User: The target is biogenesis of lysosome-related organelles complex 1 subunit 7 from Steinernema. Its site is largely helical, and the binder is a 65-residue minibinder with two helices.

Target sequence: MTSESSSSEPIGGGSELTEGIMTVIRPAIHRLDEQVHNTRISQVALATQIDELSQYLKEINDQQSDVHYDLDSYVTKLDDSRRRVSSVSQTLQSIQERLSQLQRGIARESHTQKQQIRPSTSDSSNL

Starting binder: MTKEEFLEKIDEALELTETSLENTTRLSKTSGPSGTSRFNIHNEELVDVLIKIRDKLREFEEENK

Computed backbone of the complex, before any changes:
Amino acid sequence: MTSESSSSEPIGGGSELTEGIMTVIRPAIHRLDEQVHNTRISQVALATQIDELSQYLKEINDQQSDVHYDLDSYVTKLDDSRRRVSSVSQTLQSIQERLSQLQRGIARESHTQKQQIRPSTSDSSNL
Amino acid sequence: MTKEEFLEKIDEALELTETSLENTTRLSKTSGPSGTSRFNIHNEELVDVLIKIRDKLREFEEENK
Repeated sequence: MTSESSSSEPIGGGSELTEGIMTVIRPAIHRLDEQVHNTRISQVALATQIDELSQYLKEINDQQSDVHYDLDSYVTKLDDSRRRVSSVSQTLQSIQERLSQLQRGIARESHTQKQQIRPSTSDSSNL
Repeated sequence: MTKEEFLEKIDEALELTETSLENTTRLSKTSGPSGTSRFNIHNEELVDVLIKIRDKLREFEEENK
């Protein structure tokens, strides 16, 4: 009867646990990075369109000053929305930069562990 | 620029805002409890502003015809 029961002390298993965590974390970070990128693209396109609309609305308001449709409040609200969209875009850019730093750090950590755990080191000791 | 061109631009912005709402909603669900949920509120307010501008200009057109 061979000893099937004794998994050694858990201290020796740190490398397997680290690989398990990295396998879950890496795809999740990639998914988040993709969604941040897509959101940032749509926010930049929206900010550009809102800027054009604000200019056009102001022109309409100036051309029809005889009637004064009370468009001044809408011009103000649209400008406020433009600023908020720009603020969201800046926040998303900052998040994207942080995600890029995290991805580089994960890649460096994986590379360091591969150098410490060489698959053929034990095998090359064939005497 | 004509009024018809401006109304078309508003409709285009509403489509972009809906795309932004879809993206910010997915981001909020992916990132969990974070500060990204306010992006949805902002985009919803923008939809409201764009719709009100469109409706107001159409109202003026009917009265001035």

How is each variant judged?

Expert: Each is compared with the parent, the best design so far. All structures and outcomes are computed, and none is confirmed by experiment.

User: In the binder's first helix, Leu16 rests against target Ala45, Leu46 and Gln49. What does p.Leu16Ala do?

Expert: Predicted affinity is about the same, so the parent stays. Alanine only grazes target Leu46 and Gln49, and some contacts elsewhere on the helix disappear, yet the larger side chain seems dispensable.

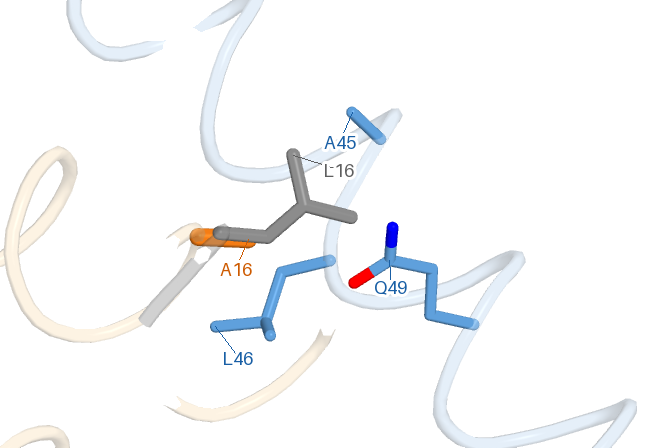
The p.Leu16Ala substitution beside target Ala45, Leu46 and Gln49, with the old side chain gray, the new one orange and target residues blue. Only one of the repeated predictions is pictured each time, with dashes for its possible hydrogen bonds; only those that persist from model to model count as bonds in the text.

User: Binder Ala13 lightly brushes target Leu46, Gln49 and Leu53. What about p.Ala13Ser?

Expert: There is little change in predicted affinity, and alanine stays. Serine brushes the same residues, its hydroxyl apparently adding nothing useful.

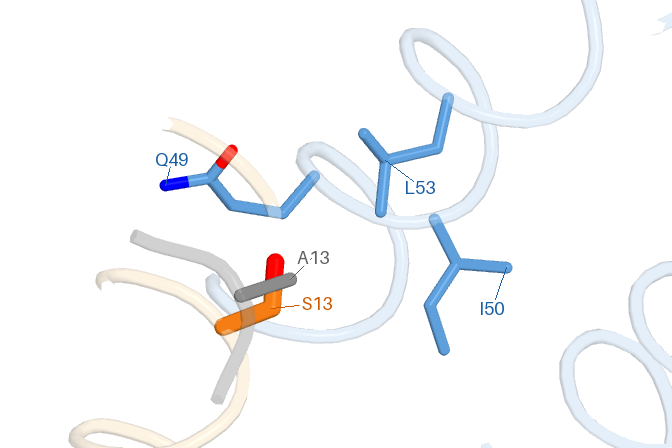
Target Gln49, Ile50 and Leu53 around p.Ala13Ser.

User: In the second helix, binder His42 lies against target Arg84. How does p.His42Ile fare?

Expert: Predicted affinity increases greatly, and this variant becomes the parent. Isoleucine keeps the contact with target Arg84 and adds Val85 and Val88. A branched hydrocarbon probably suits these nonpolar valines better than a polar ring does.

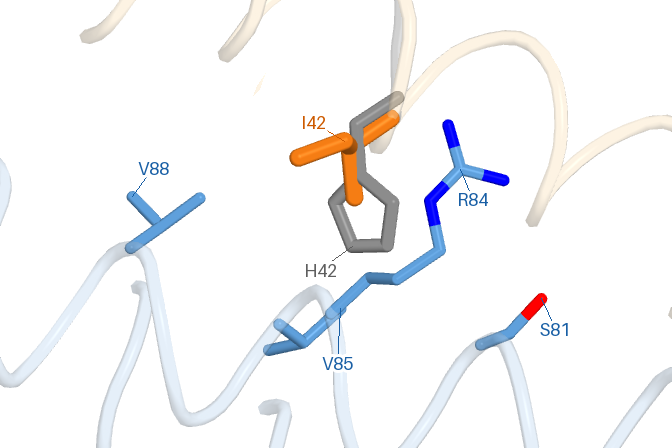
The p.His42Ile substitution with target Ser81, Arg84, Val85 and Val88.

User: Binder Met1, in a loop, touches target Tyr56, while binder Phe60, late in the second helix, touches target Tyr69. What follows from p.Met1Ala with p.Phe60Ile?

Expert: Together they increase predicted affinity, and both carry forward. Each new residue meets the same tyrosine as before, so the contacts do not explain the gain, and neither substitution can take the credit alone.

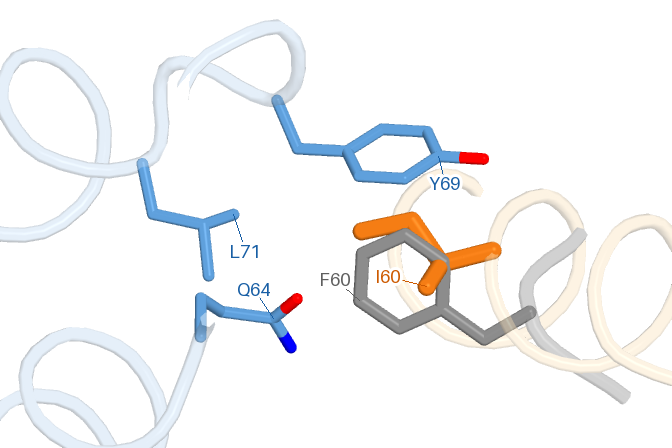
Target Gln64, Tyr69 and Leu71 near p.Phe60Ile.

User: Binder Leu27, in the first helix, sits against target Val36 and Thr39. What happens with p.Leu27His?

Expert: Predicted affinity decreases sharply, so leucine stays. The binder cannot be placed reliably, leaving no new contacts to interpret. A polar ring may be a poor match for this partly nonpolar surface.

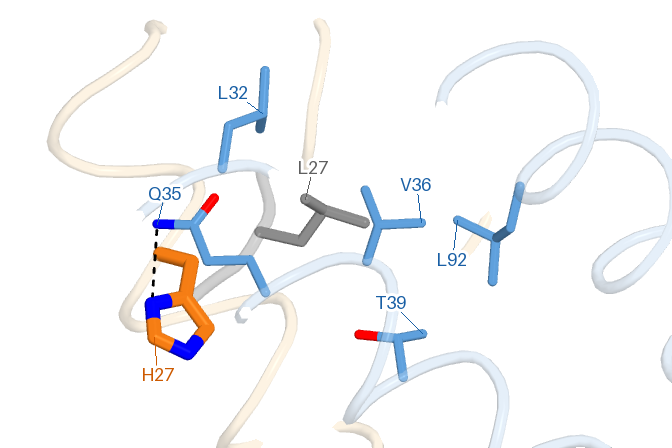
The p.Leu27His substitution among target Leu32, Gln35, Val36, Thr39 and Leu92.

User: Early in that helix, binder Phe6 contacts target Leu53, Tyr56, Leu57 and Ile60. And p.Phe6Ala?

Expert: Predicted affinity holds roughly steady, and the parent is retained. Alanine hardly reaches those residues, but binder Glu5 now meets target Tyr56, and binder Leu57 meets target Leu57. These contacts may offset the missing ring.

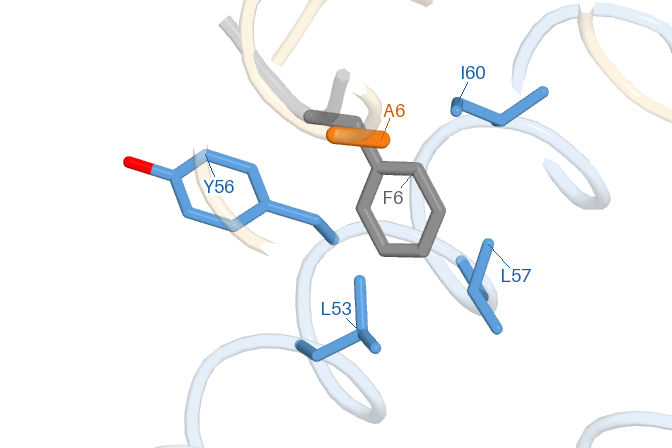
Target Leu53, Tyr56, Leu57 and Ile60 around p.Phe6Ala.

User: Back at binder Leu27, against target Val36 and Thr39, what does p.Leu27Phe give?

Expert: It decreases predicted affinity and is dropped. Phenylalanine keeps target Val36 and reaches Leu32, Leu92 and Ile95, but leaves Thr39, while binder Leu50 loses target Ile50. Since both rings do worse here, leucine's shape probably matters as well as its nonpolar character.

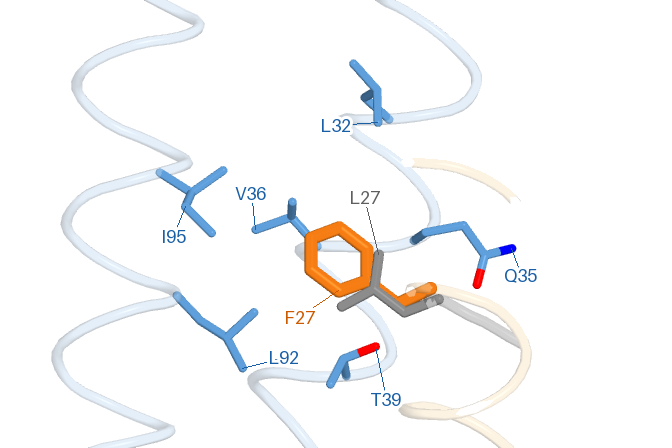
The p.Leu27Phe substitution with target Leu32, Val36, Thr39, Leu92 and Ile95.

User: Binder Leu57, in the second helix, just skims target Ile60 and Leu71. What about p.Leu57Phe?

Expert: Predicted affinity is essentially unchanged, so leucine remains. The ring settles against target Leu57, Ile60 and Leu71, while binder Ile53 loses target Leu57, perhaps making it an even trade.

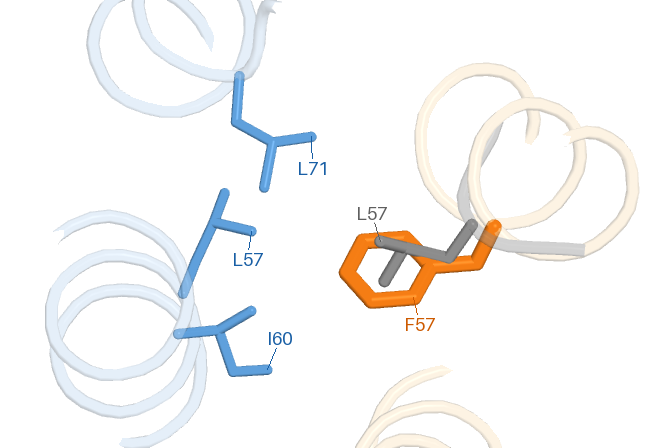
Target Leu57, Ile60 and Leu71 beside p.Leu57Phe.

User: On the same helix, binder Asn43 hydrogen-bonds to target Gln43. What is the effect of p.Asn43Ser?

Expert: A large decrease in predicted affinity keeps asparagine in place. Serine finds no lasting partner, and binder Phe39 loses target Thr91 and Leu92. Serine is probably too short to preserve a bond that helps seat the binder, and new hydrogen bonds elsewhere do not compensate.

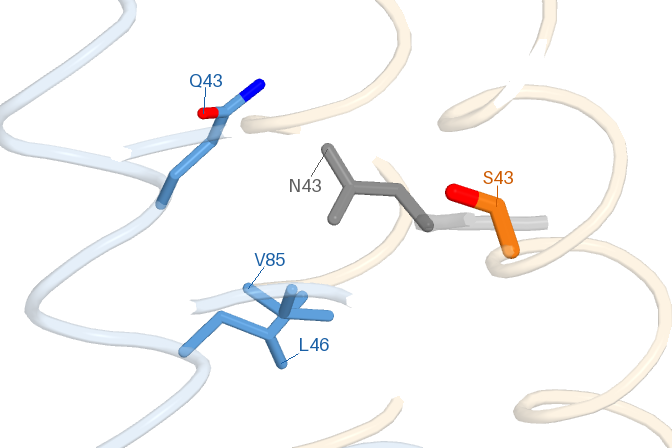
The p.Asn43Ser substitution with target Gln43, Leu46 and Val85.

User: A turn along, binder Leu46 nestles against the target's own Leu46 and Ile50. How does p.Leu46Asp do?

Expert: Predicted affinity decreases steeply, and the variant is discarded. No dependable bound arrangement emerges. The likely cause is the cost of burying a negative charge among nonpolar side chains.

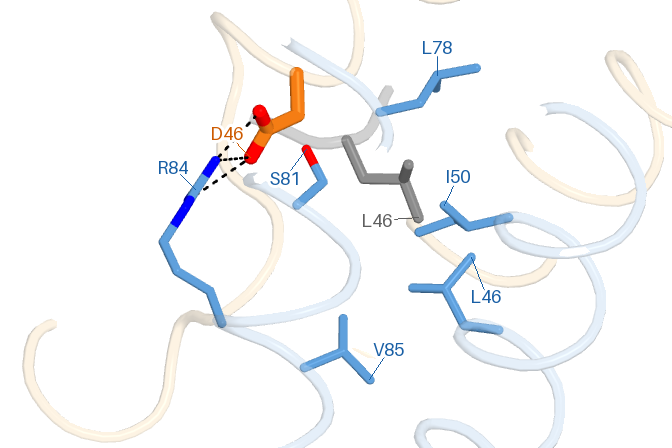
Target Leu46, Ile50, Leu78, Ser81, Arg84 and Val85 around p.Leu46Asp.

User: Binder Arg26, in the first helix, leans on target Gln35, and binder Asn64, ending the second, grazes target Tyr69. What about p.Arg26Gln plus p.Asn64Val?

Expert: The pair greatly decreases predicted affinity, and neither is kept. The binder's placement becomes uncertain, so the contacts cannot show why, or which substitution is responsible.

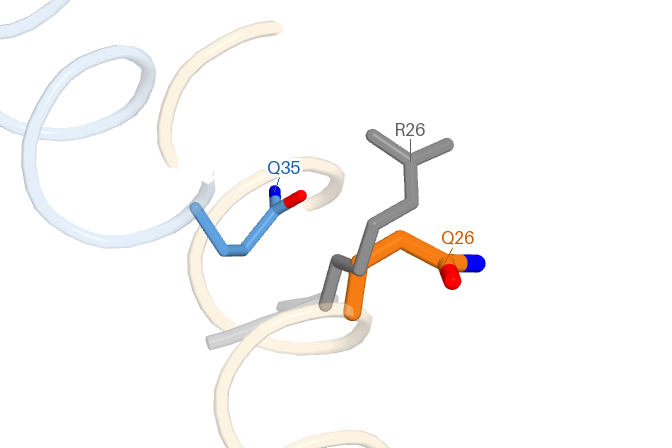
The p.Arg26Gln substitution beside target Gln35.

User: Binder Val49, midway along the second helix, touches target Lys77 and Leu78. What does p.Val49Ala change?

Expert: Predicted affinity decreases, so valine is retained. Alanine still meets target Lys77 but no longer Leu78, suggesting that valine's reach to this leucine is useful.

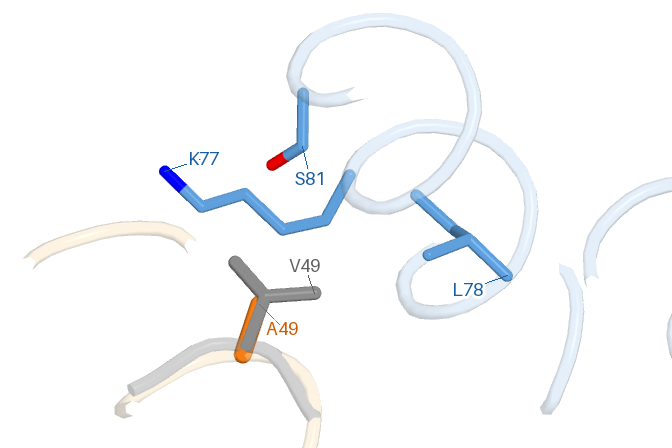
Target Lys77, Leu78 and Ser81 near p.Val49Ala.

User: Binder Ile42 covers target Arg84, Val85 and Val88. What happens with p.Ile42Ala?

Expert: This variant shows a decrease in predicted affinity, and isoleucine stays. Alanine makes only faint contact with target Ser81, Arg84 and Val88. Taken with the histidine comparison, this suggests the position needs both bulk and nonpolar character.

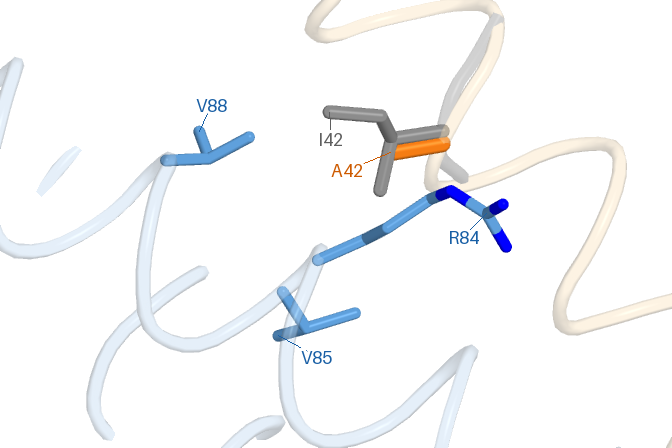
The p.Ile42Ala substitution with target Arg84, Val85 and Val88.

User: In the second helix, binder Phe39 contacts target Val88, Thr91, Leu92 and Ile95, and binder Ile60 contacts target Tyr69. How about p.Phe39Met with p.Ile60Phe?

Expert: Predicted affinity decreases by a wide margin, leaving the parent in place. Methionine misses target Ile95 but keeps the others, while the restored binder Phe60 touches target Tyr69 and Leu71. Losing the ring at binder position 39 may matter, but the reversion also undoes part of an earlier favorable pair, so the effects cannot be separated.

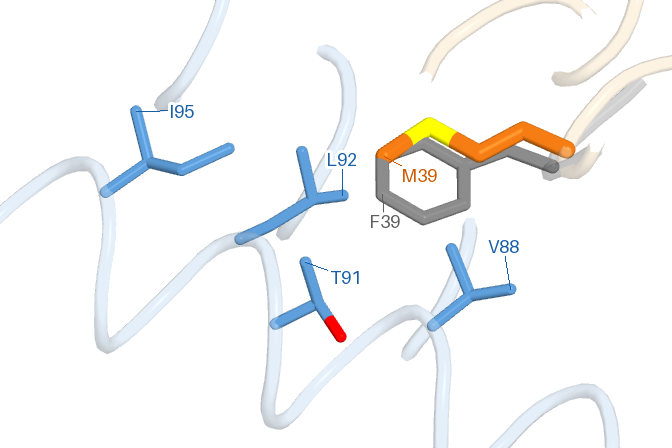
Target Val88, Thr91, Leu92 and Ile95 around p.Phe39Met.

User: Binder Ser31, late in the first helix, has no consistent contact with the target. What does p.Ser31Met do?

Expert: Predicted affinity increases, making this the parent. Methionine reaches target Leu32 and Ile95, and binder Arg38 gains a hydrogen bond to target Ser87. The long, flexible side chain probably covers a nonpolar patch beyond serine's reach.

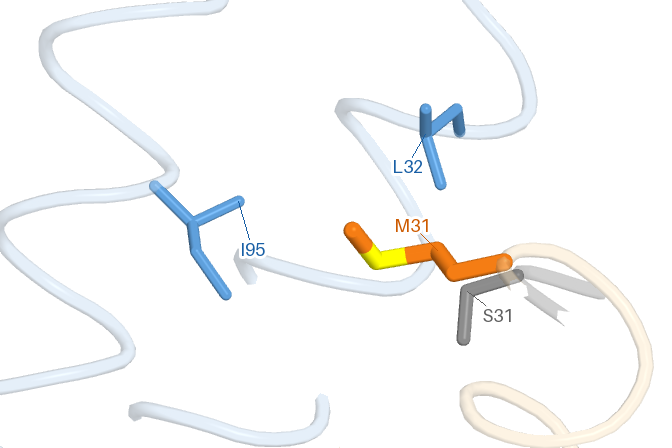
The p.Ser31Met substitution with target Leu32 and Ile95.

User: Binder Lys52, in the second helix, makes glancing contact with target Tyr74. And p.Lys52Glu?

Expert: Predicted affinity stays about level, so lysine remains. Glutamate lies against target Tyr74 and forms a salt bridge with Lys77. Pairing the charges may only repay the cost of taking them partly out of water.

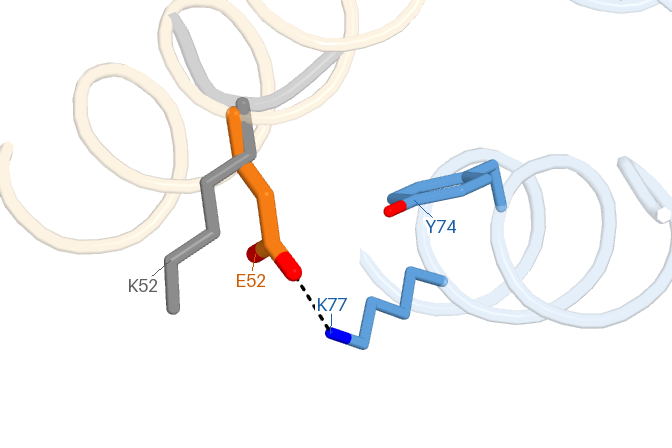
Target Tyr74 and Lys77 beside p.Lys52Glu.

User: Binder Ser20, midway along the first helix, hydrogen-bonds to target Gln43 and to the backbone and side chain of Ser42. What comes of p.Ser20Phe?

Expert: Predicted affinity decreases greatly, and serine stays. The ring touches target Thr39, Ser42, Gln43, Leu46 and Val88, but serine's hydrogen bonds vanish and binder Thr17 loses target Leu46. Bulk probably disrupts a close polar fit.

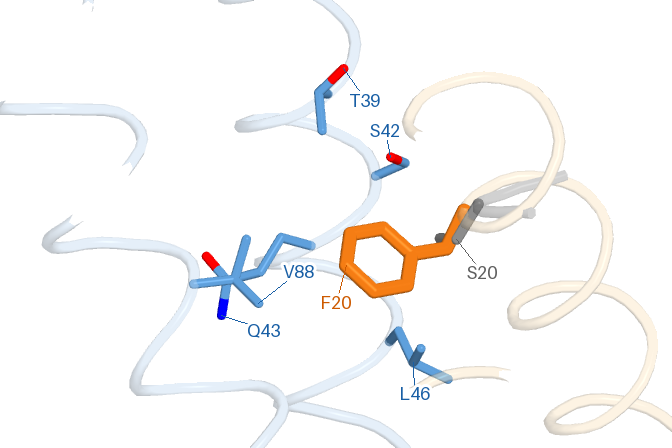
The p.Ser20Phe substitution among target Thr39, Ser42, Gln43, Leu46 and Val88.

User: Which design is best overall?

Expert: It carries p.Met1Ala, p.Ser31Met, p.His42Ile and p.Phe60Ile. Its predicted affinity is far above the starting design's, and its interface is modelled with confidence.

Final binder: ATKEEFLEKIDEALELTETSLENTTRLSKTMGPSGTSRFNIINEELVDVLIKIRDKLREIEEENK

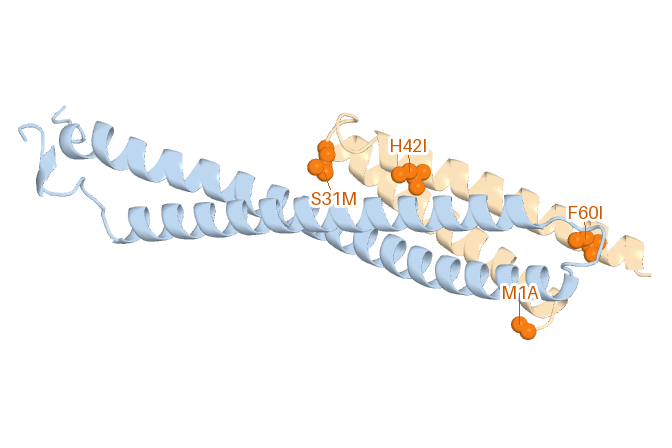
The whole final complex, with the target pale blue, the binder pale orange and side chains that differ from the start as orange spheres.

User: What does this target want from a binder?

Expert: The predictions favor nonpolar side chains sized to their patches. On the binder, that means isoleucine at 42 for target Val85 and Val88, methionine at 31 for target Leu32 and Ile95, leucine at 27 and 46, and valine at 49. They also favor keeping binder Ala1, Arg26, Phe39, Ile60 and Asn64, though that evidence comes only from paired substitutions.

Around target Ser42 and Gln43, they favor the hydrogen bonds of binder Ser20 and Asn43. They disfavor rings at binder positions 20 and 27, a negative charge at 46, and shortened side chains at 42, 43 and 49. The substitutions tried at binder positions 6, 13, 16, 52 and 57 make little difference, even where they add contacts.